Side-chain swaps in a minibinder for S-adenosylmethionine decarboxylase proenzyme

The target was the S-adenosylmethionine decarboxylase proenzyme of a Candidatus Bathyarchaeota archaeon.

Target sequence: MRLGIHIVADLLLCQGDALKDDALIEKTLKKAAEEAGLQVIGVTTHRFEPYGVSSVLLIKESHISVHTWPEYGFAALDIFVCGGDPAKALKVIEEAFKPKQTTVIKIERGVDIEGRASA

Starting binder sequence: GGGIVEFFIDVELEKLNLRGEPVTVKVDIHTRLEDPSRKDVVLRRNIAWIYAYAAAQEARVSSMRIYDAAELQ

Co-folded model of the target and the binder:
């Protein structure tokens, strides 16, 4: 039994200006959550100097977050869910950020954490 | 030239839970890149990351399968 799936993704050499656009990034995360069948509870988005953006979307099942380094064309994603389809969320974000290279790591979380429920 | 390259690393890590019992954790890495000449460098970095992550989790790599998209069929 596992409690969650954690997707950690590095998007490199992202094309265009999306990574410095805090409004577009927030809209993209909300759309990603909707496509994945996840219910958005809230979002916090912050723009840093000179251009980086951090956006954290709280969802009923856990969270989606992004941190961008526009000067390097780099976005770091976390998609942690207990249900839904996190691959759909990732696809929406990739379509918006258009990376030339992606690496996606998928990790099972909370695997057999106590063993107290032996059938 | 040469188009998009996709490759995968499927990993099982063995570690102990809070009761000291062995558990298996699955970690899967999928890479897509539009520069085939970079495949070896990226693959080596992904493998290095796996062993660093396993050490940080006090786990060992018990299984690793490396394959590209052509081998899925």
């Amino acid at each position: 039994m596992r409690l969650g799936i954690h997707i950690v993704a590095d998007l490199l050499l992202c094309q265009g200006d999306a990574l410095k656009d805090d409004a577009l990034i927030e809209k993209t995360l909300k759309k990603a959550a909707e496509e994945a069948g996840l219910q958005v509870i809230g979002v916090t988005t912050h723009r840093f100097e000179p251009y980086g953006v951090s956006s954290v979307l709280l969802i009923k099942e856990s969270h989606i977050s992004v941190h961008t380094w526009p000067e390097y064309g780099f976005a770091a994603l976390d998609i942690f869910v207990c249900g839904g389809d996190p691959a759909k969320a990732l696809k929406v974000i990739e379509e918006a950020f258009k990376p030339k290279q992606t690496t996606v790591i998928k990790i099972e979380r909370g695997v057999d954490i106590e063993g107290r429920a032996s059938a | 030239g040469g188009g998009i390259v996709e490759f995968f690393i499927d990993v099982e890590l063995e570690k102990l839970n809070l009761r000291g019992e062995p558990v298996t954790v699955k970690v899967d890495i999928h890479t897509r890149l539009e520069d085939p000449s970079r495949k070896d460098v990226v693959l080596r970095r992904n493998i290095a990351w796996i062993y660093a992550y396993a050490a940080a989790q006090e786990a060992r790599v018990s299984s690793m399968r490396i394959y590209d998209a052509a081998e899925l069929q």

Every structure and outcome described here was predicted by computer, and none was measured in a laboratory.

Trial 1. When T24F/D28Q/Y53W was introduced into the starting binder, the initial reference, predicted binding stayed about the same. Binder strand residue 24 still only grazed target Glu108 and Val111, Gln28 kept the backbone hydrogen bond to target Lys106, and helix residue Trp53 lay against target Ile107 as tyrosine had. Binder Leu18 and Val25 gained packing against target Ile113 and Glu108, respectively, but the swaps were not kept.

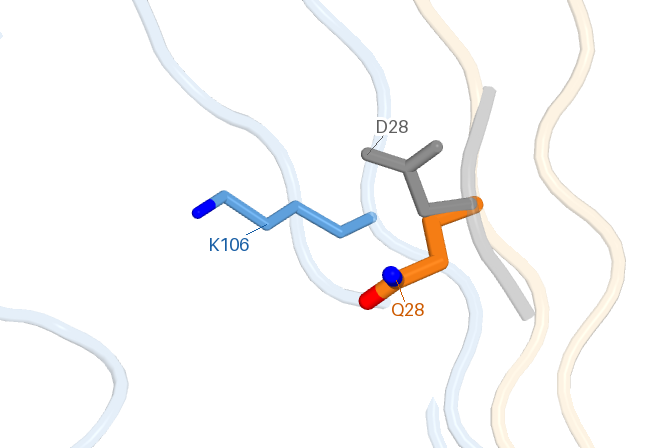
D28Q beside target Lys106, with the old side chain in gray, the new one in orange and the target in blue. Throughout, dashed lines are the polar contacts of just the one model drawn; some don't hold up in repeat predictions, and the text doesn't count them.

Trial 2. With H30L/Y53S installed, the binder was predicted to be far inferior. Binder His30 had paired its backbone with target Val104, and Tyr53 had covered target Ile107, but the variant could not be placed reliably. Removing an aromatic ring from that hydrophobic contact may have hurt, although neither swap was tested alone.

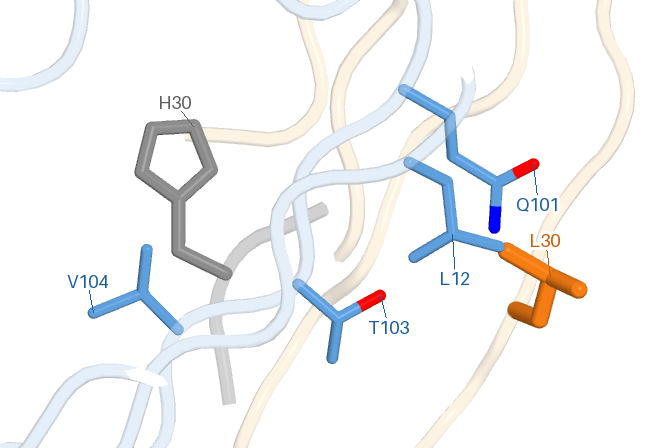
H30L overlaid on the reference pose, with target Leu12, Gln101, Thr103 and Val104.

Trial 3. A52S, when placed in the reference, shifted predicted binding sharply for the worse. Ala52, in the binder's helix, had no stable contact with the target, yet the variant's docking became uncertain. The contacts did not explain this, though serine's lower helix propensity may have unsettled neighboring Tyr53.

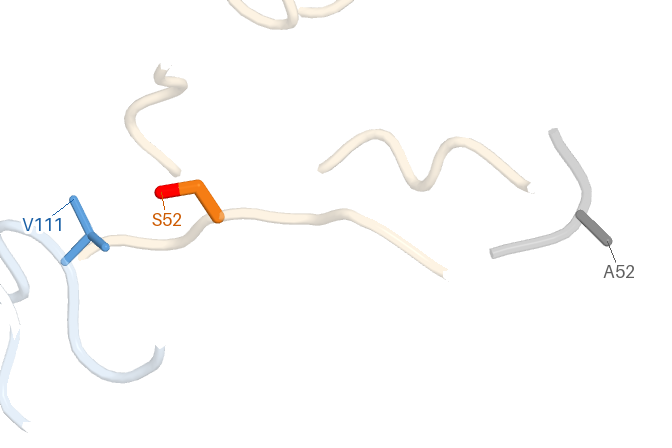
A52S overlaid on the reference pose, with target Val111.

Trial 4. In predicted binding, the R19F/E34D variant was impaired. In the binder's loops, Arg19 had hydrogen-bonded to the backbone of target Glu114, while Glu34 had paired backbones with target Lys100 and rested against it. The variant had no dependable binding geometry. Phenylalanine lacks arginine's side-chain donors and aspartate has less reach than glutamate, so either swap could have contributed.

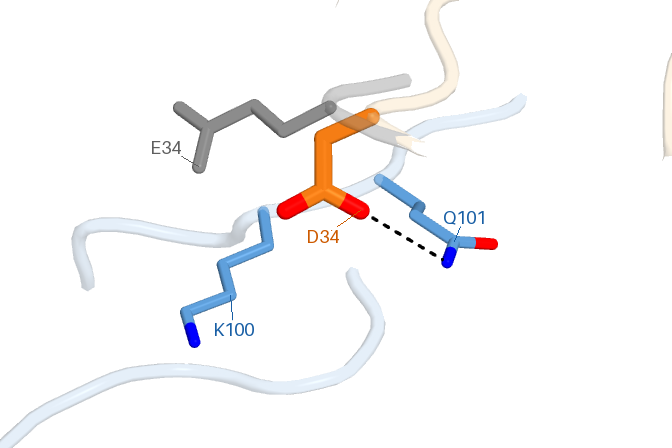
E34D with target Lys100 and Gln101.

Trial 5. When D28E was introduced, modelled binding weakened greatly. Binder Asp28 had paired with target Lys106 through the backbone, whereas the glutamate variant found no well-defined position. Length alone seemed a poor explanation, since the similarly sized glutamine had been tolerated among the swaps of trial 1.

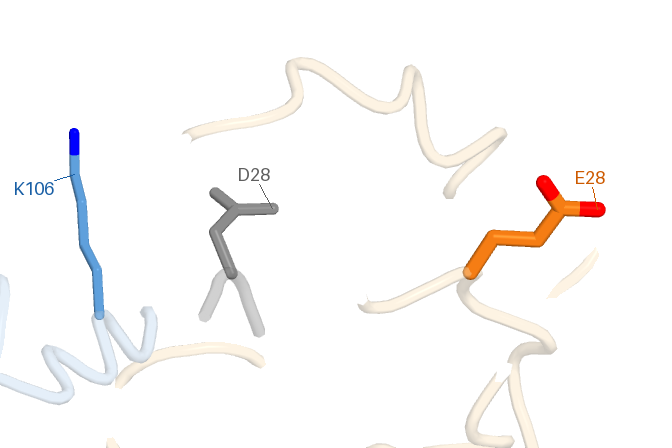
D28E overlaid on the reference pose, with target Lys106.

Trial 6. With K26R/E34W installed, the design was expected to be a much poorer binder. Binder Lys26 had hydrogen-bonded and packed with target Glu108 at one end of the paired strands, and Glu34 had held target Lys100 at the other. No trustworthy complex emerged. Arginine preserved the charge while tryptophan replaced an acid with a bulky ring, but their effects could not be separated.

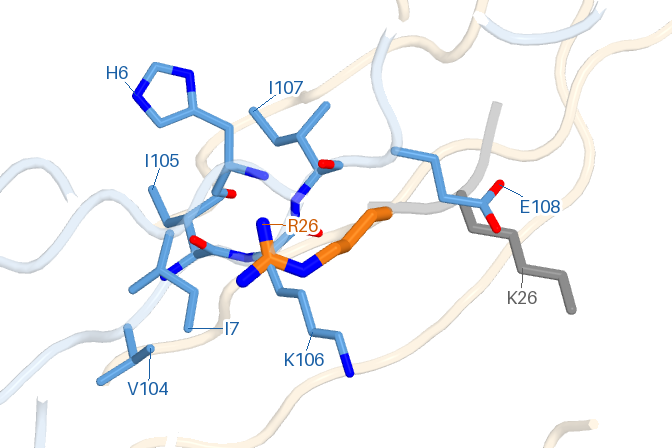
K26R overlaid on the reference pose, with target His6, Ile7 and Val104 through Glu108.

Trial 7. E34S, placed alone in the reference, caused a large unfavorable shift in predicted binding. The binder's position became uncertain, although serine retains the backbone groups that had bonded to target Lys100. This suggested that the glutamate side chain mattered, perhaps through its packing against the lysine and its opposite charge.

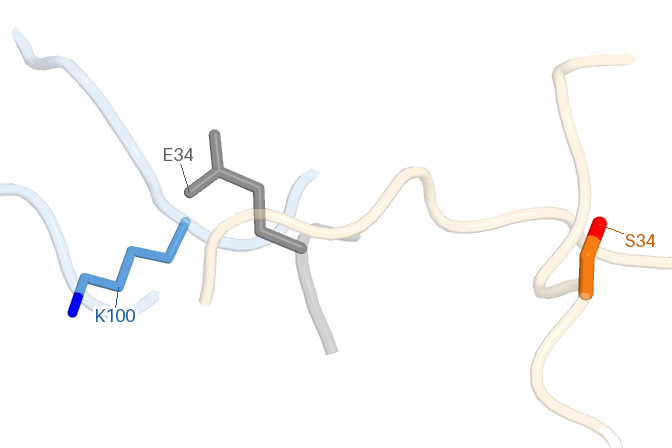
E34S overlaid on the reference pose, with target Lys100.

Trial 8. In computed binding, the T31S variant was improved. On the binder's pairing strand, Thr31 had only brushed target Thr102 and Thr103, whereas Ser31 hydrogen-bonded to Thr103. Losing the methyl group may have freed the hydroxyl to face its partner. Binder Val25 gained packing with target Glu108, as did Trp49 with target Ile107, while Val23 left target Asp112. This variant became the reference.

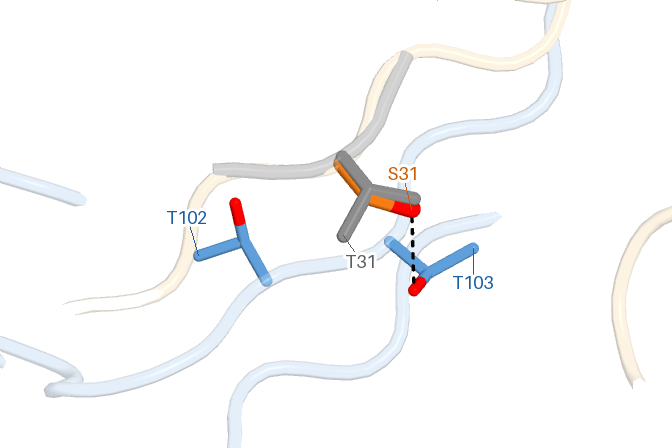
T31S with target Thr102 and Thr103.

Trial 9. When L33N/E34Y was introduced, predicted binding fell steeply. Binder Leu33 had lain against target Gln101, next to the contact between binder Glu34 and target Lys100, and the variant could not be docked with certainty. Losing Glu34 might have sufficed, given trial 7, so the cost of the polar asparagine remained unknown.

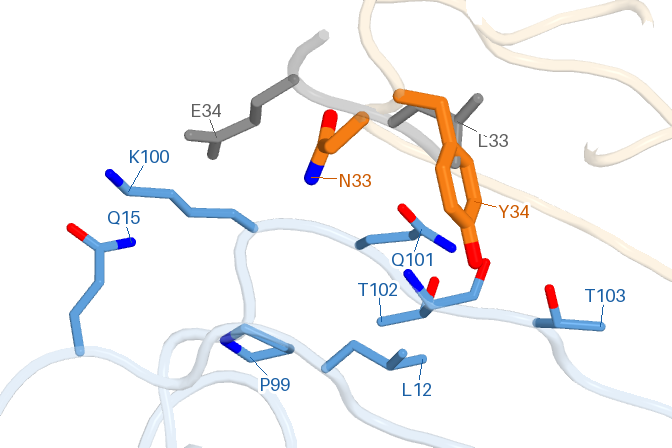
L33N/E34Y overlaid on the reference pose, with target Leu12, Gln15 and Pro99 through Thr103.

Trial 10. With R32H/E34R installed, the binder was modelled as markedly inferior. Binder Arg32 had paired backbones with target Thr102, but the variant's arrangement was unresolved. Reversing the charge at binder position 34 may have repelled target Lys100, while histidine's part was not isolated.

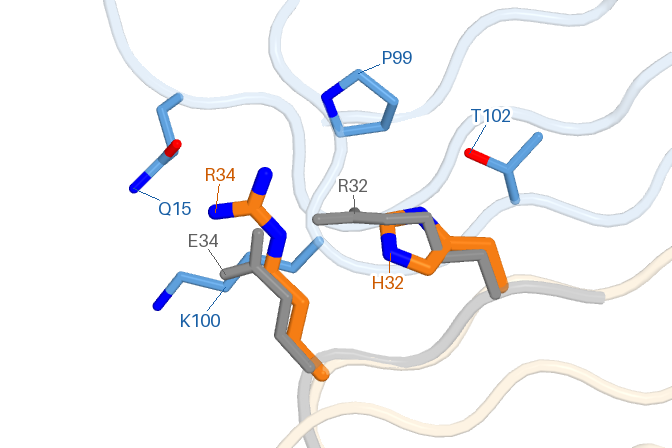
R32H/E34R with target Gln15, Pro99, Lys100 and Thr102.

Trial 11. Y51H/A70S, when placed in the reference, shifted predicted binding favorably. Neither binder position, 51 in the helix or 70 in a loop, had a lasting target contact before or after. The contacts therefore left the gain unexplained, although an effect on the binder's own fold was possible. Both swaps were carried forward.

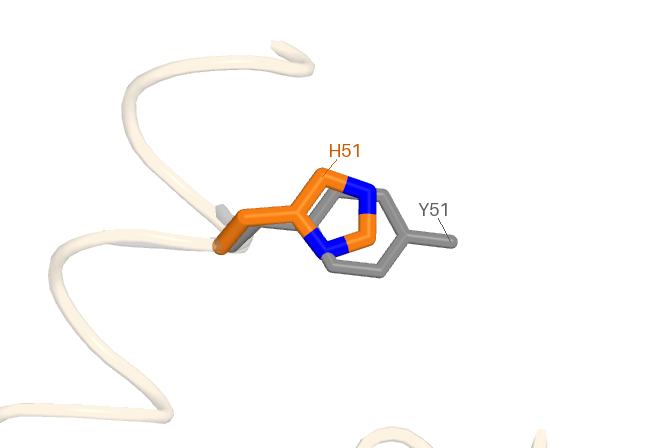
Y51H, with no target residue near enough to be drawn.

Trial 12. In modelled binding, the L18E/Y53W variant was impaired. Binder loop residue Leu18 had paired backbones with target Asp112 and nestled against Ile113. Glu18 kept neither contact, and binder Lys15 lost its salt bridge to Asp112. Trp53 still met target Ile107, as in trial 1, so the likelier cause was the new negative charge near target Asp112 and Glu114.

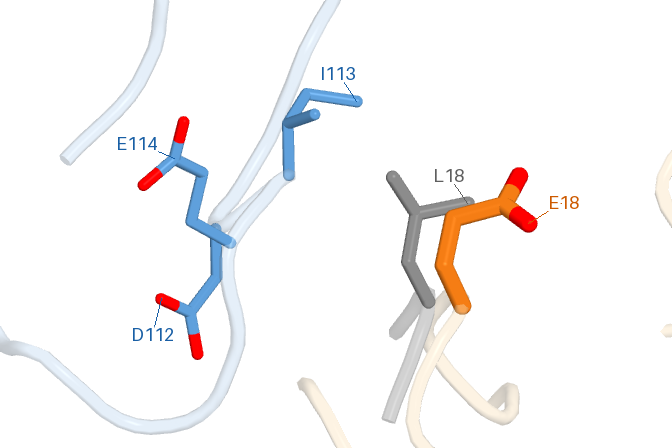
L18E with target Asp112, Ile113 and Glu114.

Trial 13. When K15F was introduced, predicted binding weakened. Lys15, on the binder's first strand, had packed and formed a salt bridge with target Asp112, whereas Phe15 leaned on target Arg116. Binder Asn17 exchanged packing for a hydrogen bond at Asp112, and both it and Leu18 gained contact with target Gly115. These new contacts apparently did not make up for replacing the lysine.

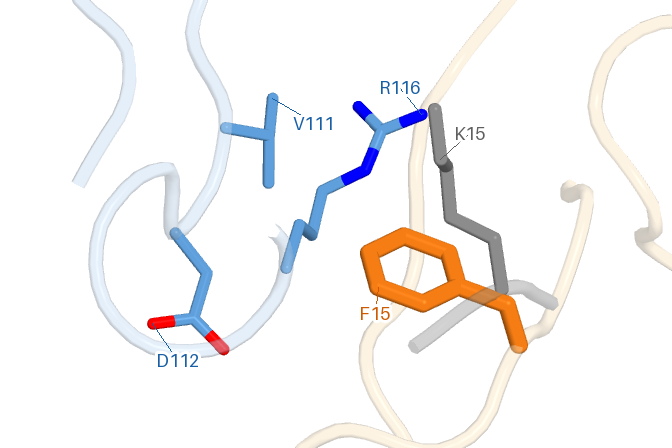
K15F with target Val111, Asp112 and Arg116.

Trial 14. With V41E/R45E/I50V installed, the binder was predicted to be superior, and it became the reference. None of these helix positions engaged the target steadily, before or after. However, binder Asn17, Leu18 and Arg19 gained hydrogen bonds to the backbones of target Asp112, Ile113 and Glu114, respectively, while Asp112 lost its salt bridge to Lys15 and its packing with Asn17. The swaps may together have reseated the binder's loop indirectly, but none could be credited alone.

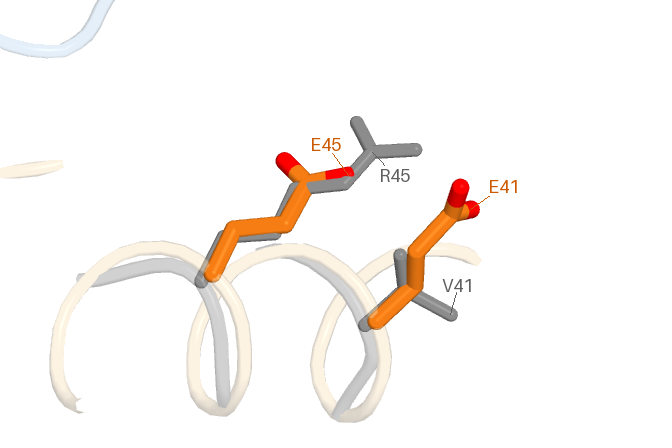
V41E/R45E, with no target residue near enough to be drawn.

Trial 15. D28S, when placed in the reference, left predicted binding about where it was and was not adopted. Binder Ser28 preserved the backbone bond to target Lys106, suggesting that a negative charge was unnecessary there. Glutamate's poor showing at this position remained unexplained.

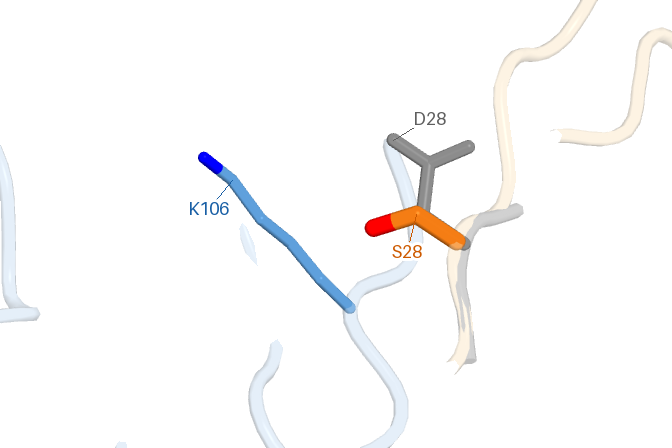
D28S with target Lys106.

Trial 16. In computed binding, the H30K/L33F variant was severely impaired. Binder Lys30 still paired with target Val104, and Phe33 still touched target Gln101, but Trp49 lost its packing against target Ile107. The altered strand may have disturbed the helix's fit, though so modest a change in contacts hardly explained the size of the loss.

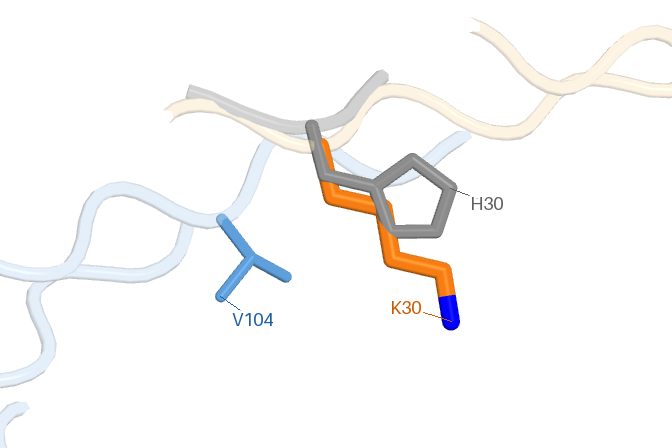
H30K with target Val104.

Trial 17. When L33Y/E34D was introduced, binding was predicted to weaken greatly. Binder Tyr33 retained the packing with target Gln101 and added a hydrogen bond to Thr103. Asp34, however, lost the backbone bond and packing with target Lys100, merely skimming it and Gln101. The shorter acid may have loosened this end of the strand, though tyrosine's bulk could also have contributed.

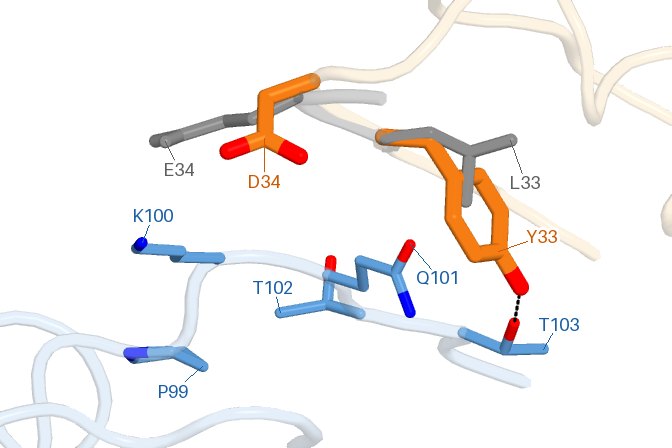
L33Y/E34D with target Pro99 through Thr103.

Trial 18. With L18N installed, the design was expected to be a roughly equivalent binder, and the reference stood. Binder Leu18 had paired backbones with target Ile113 and packed against it. Asn18 kept the packing and also hydrogen-bonded to that residue's backbone. A neutral polar side chain thus seemed acceptable in this loop.

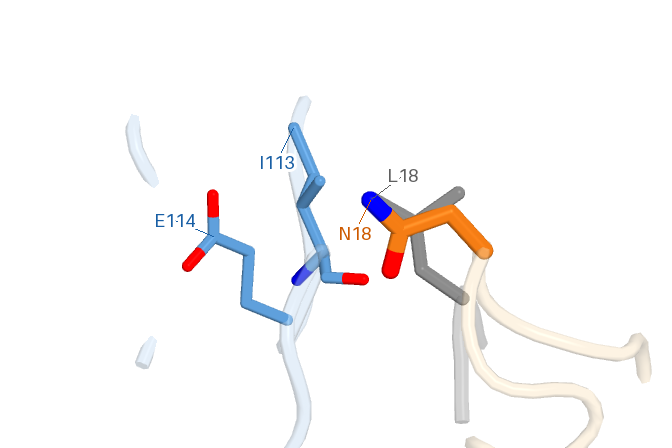
L18N with target Ile113 and Glu114.

The best design overall came from trial 14 and carried T31S/V41E/R45E/I50V/Y51H/A70S. It was predicted to bind far better than the starting binder, through a confidently modelled interface.

Final binder sequence: GGGIVEFFIDVELEKLNLRGEPVTVKVDIHSRLEDPSRKDEVLRENIAWVHAYAAAQEARVSSMRIYDASELQ

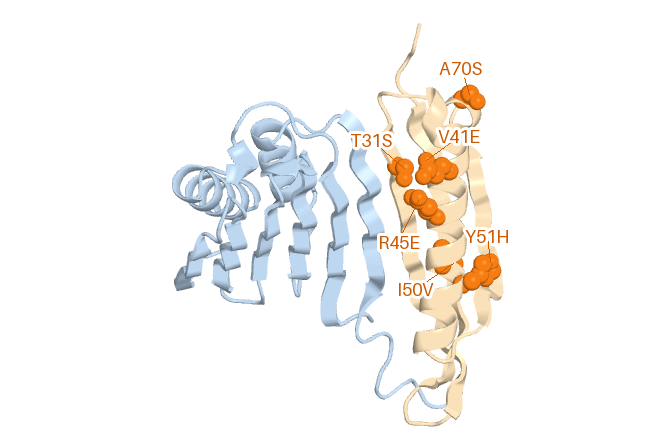
The final complex, with the target in pale blue, the binder in pale orange and the side chains that differ from the start as orange spheres.

The predictions favored a binder strand paired along the target's, with binder Lys26, Asp28, His30, Arg32 and Glu34 bonding through their backbones to target Glu108, Lys106, Val104, Thr102 and Lys100, respectively. Beside this pairing, the binder's aliphatic Val27 and Ile29 and aromatic Trp49 and Tyr53 covered target Ile105 and Ile107, and its Val25 met target Glu108 and Val111. Toward the other end, the predictions favored a small hydroxyl side chain at binder position 31 for target Thr103, and glutamate at 34 for target Lys100. Binder Leu33 and Arg38 engaged target Gln101.

The favored design also hydrogen-bonded binder residues 17 to 19 to the backbone of the target loop from Asp112 to Glu114, with leucine or asparagine serving at 18. Swaps outside the interface improved predicted binding as well, though they were tried only in groups.

The predictions disfavored the single swaps K15F, D28E, E34S and A52S, along with every other variant that replaced binder Glu34. Variants with glutamate at binder position 18, serine at 53, or replacements for Arg19, Lys26, His30, Arg32 or Leu33 also fared poorly, but those swaps always came with others and were less certain warnings.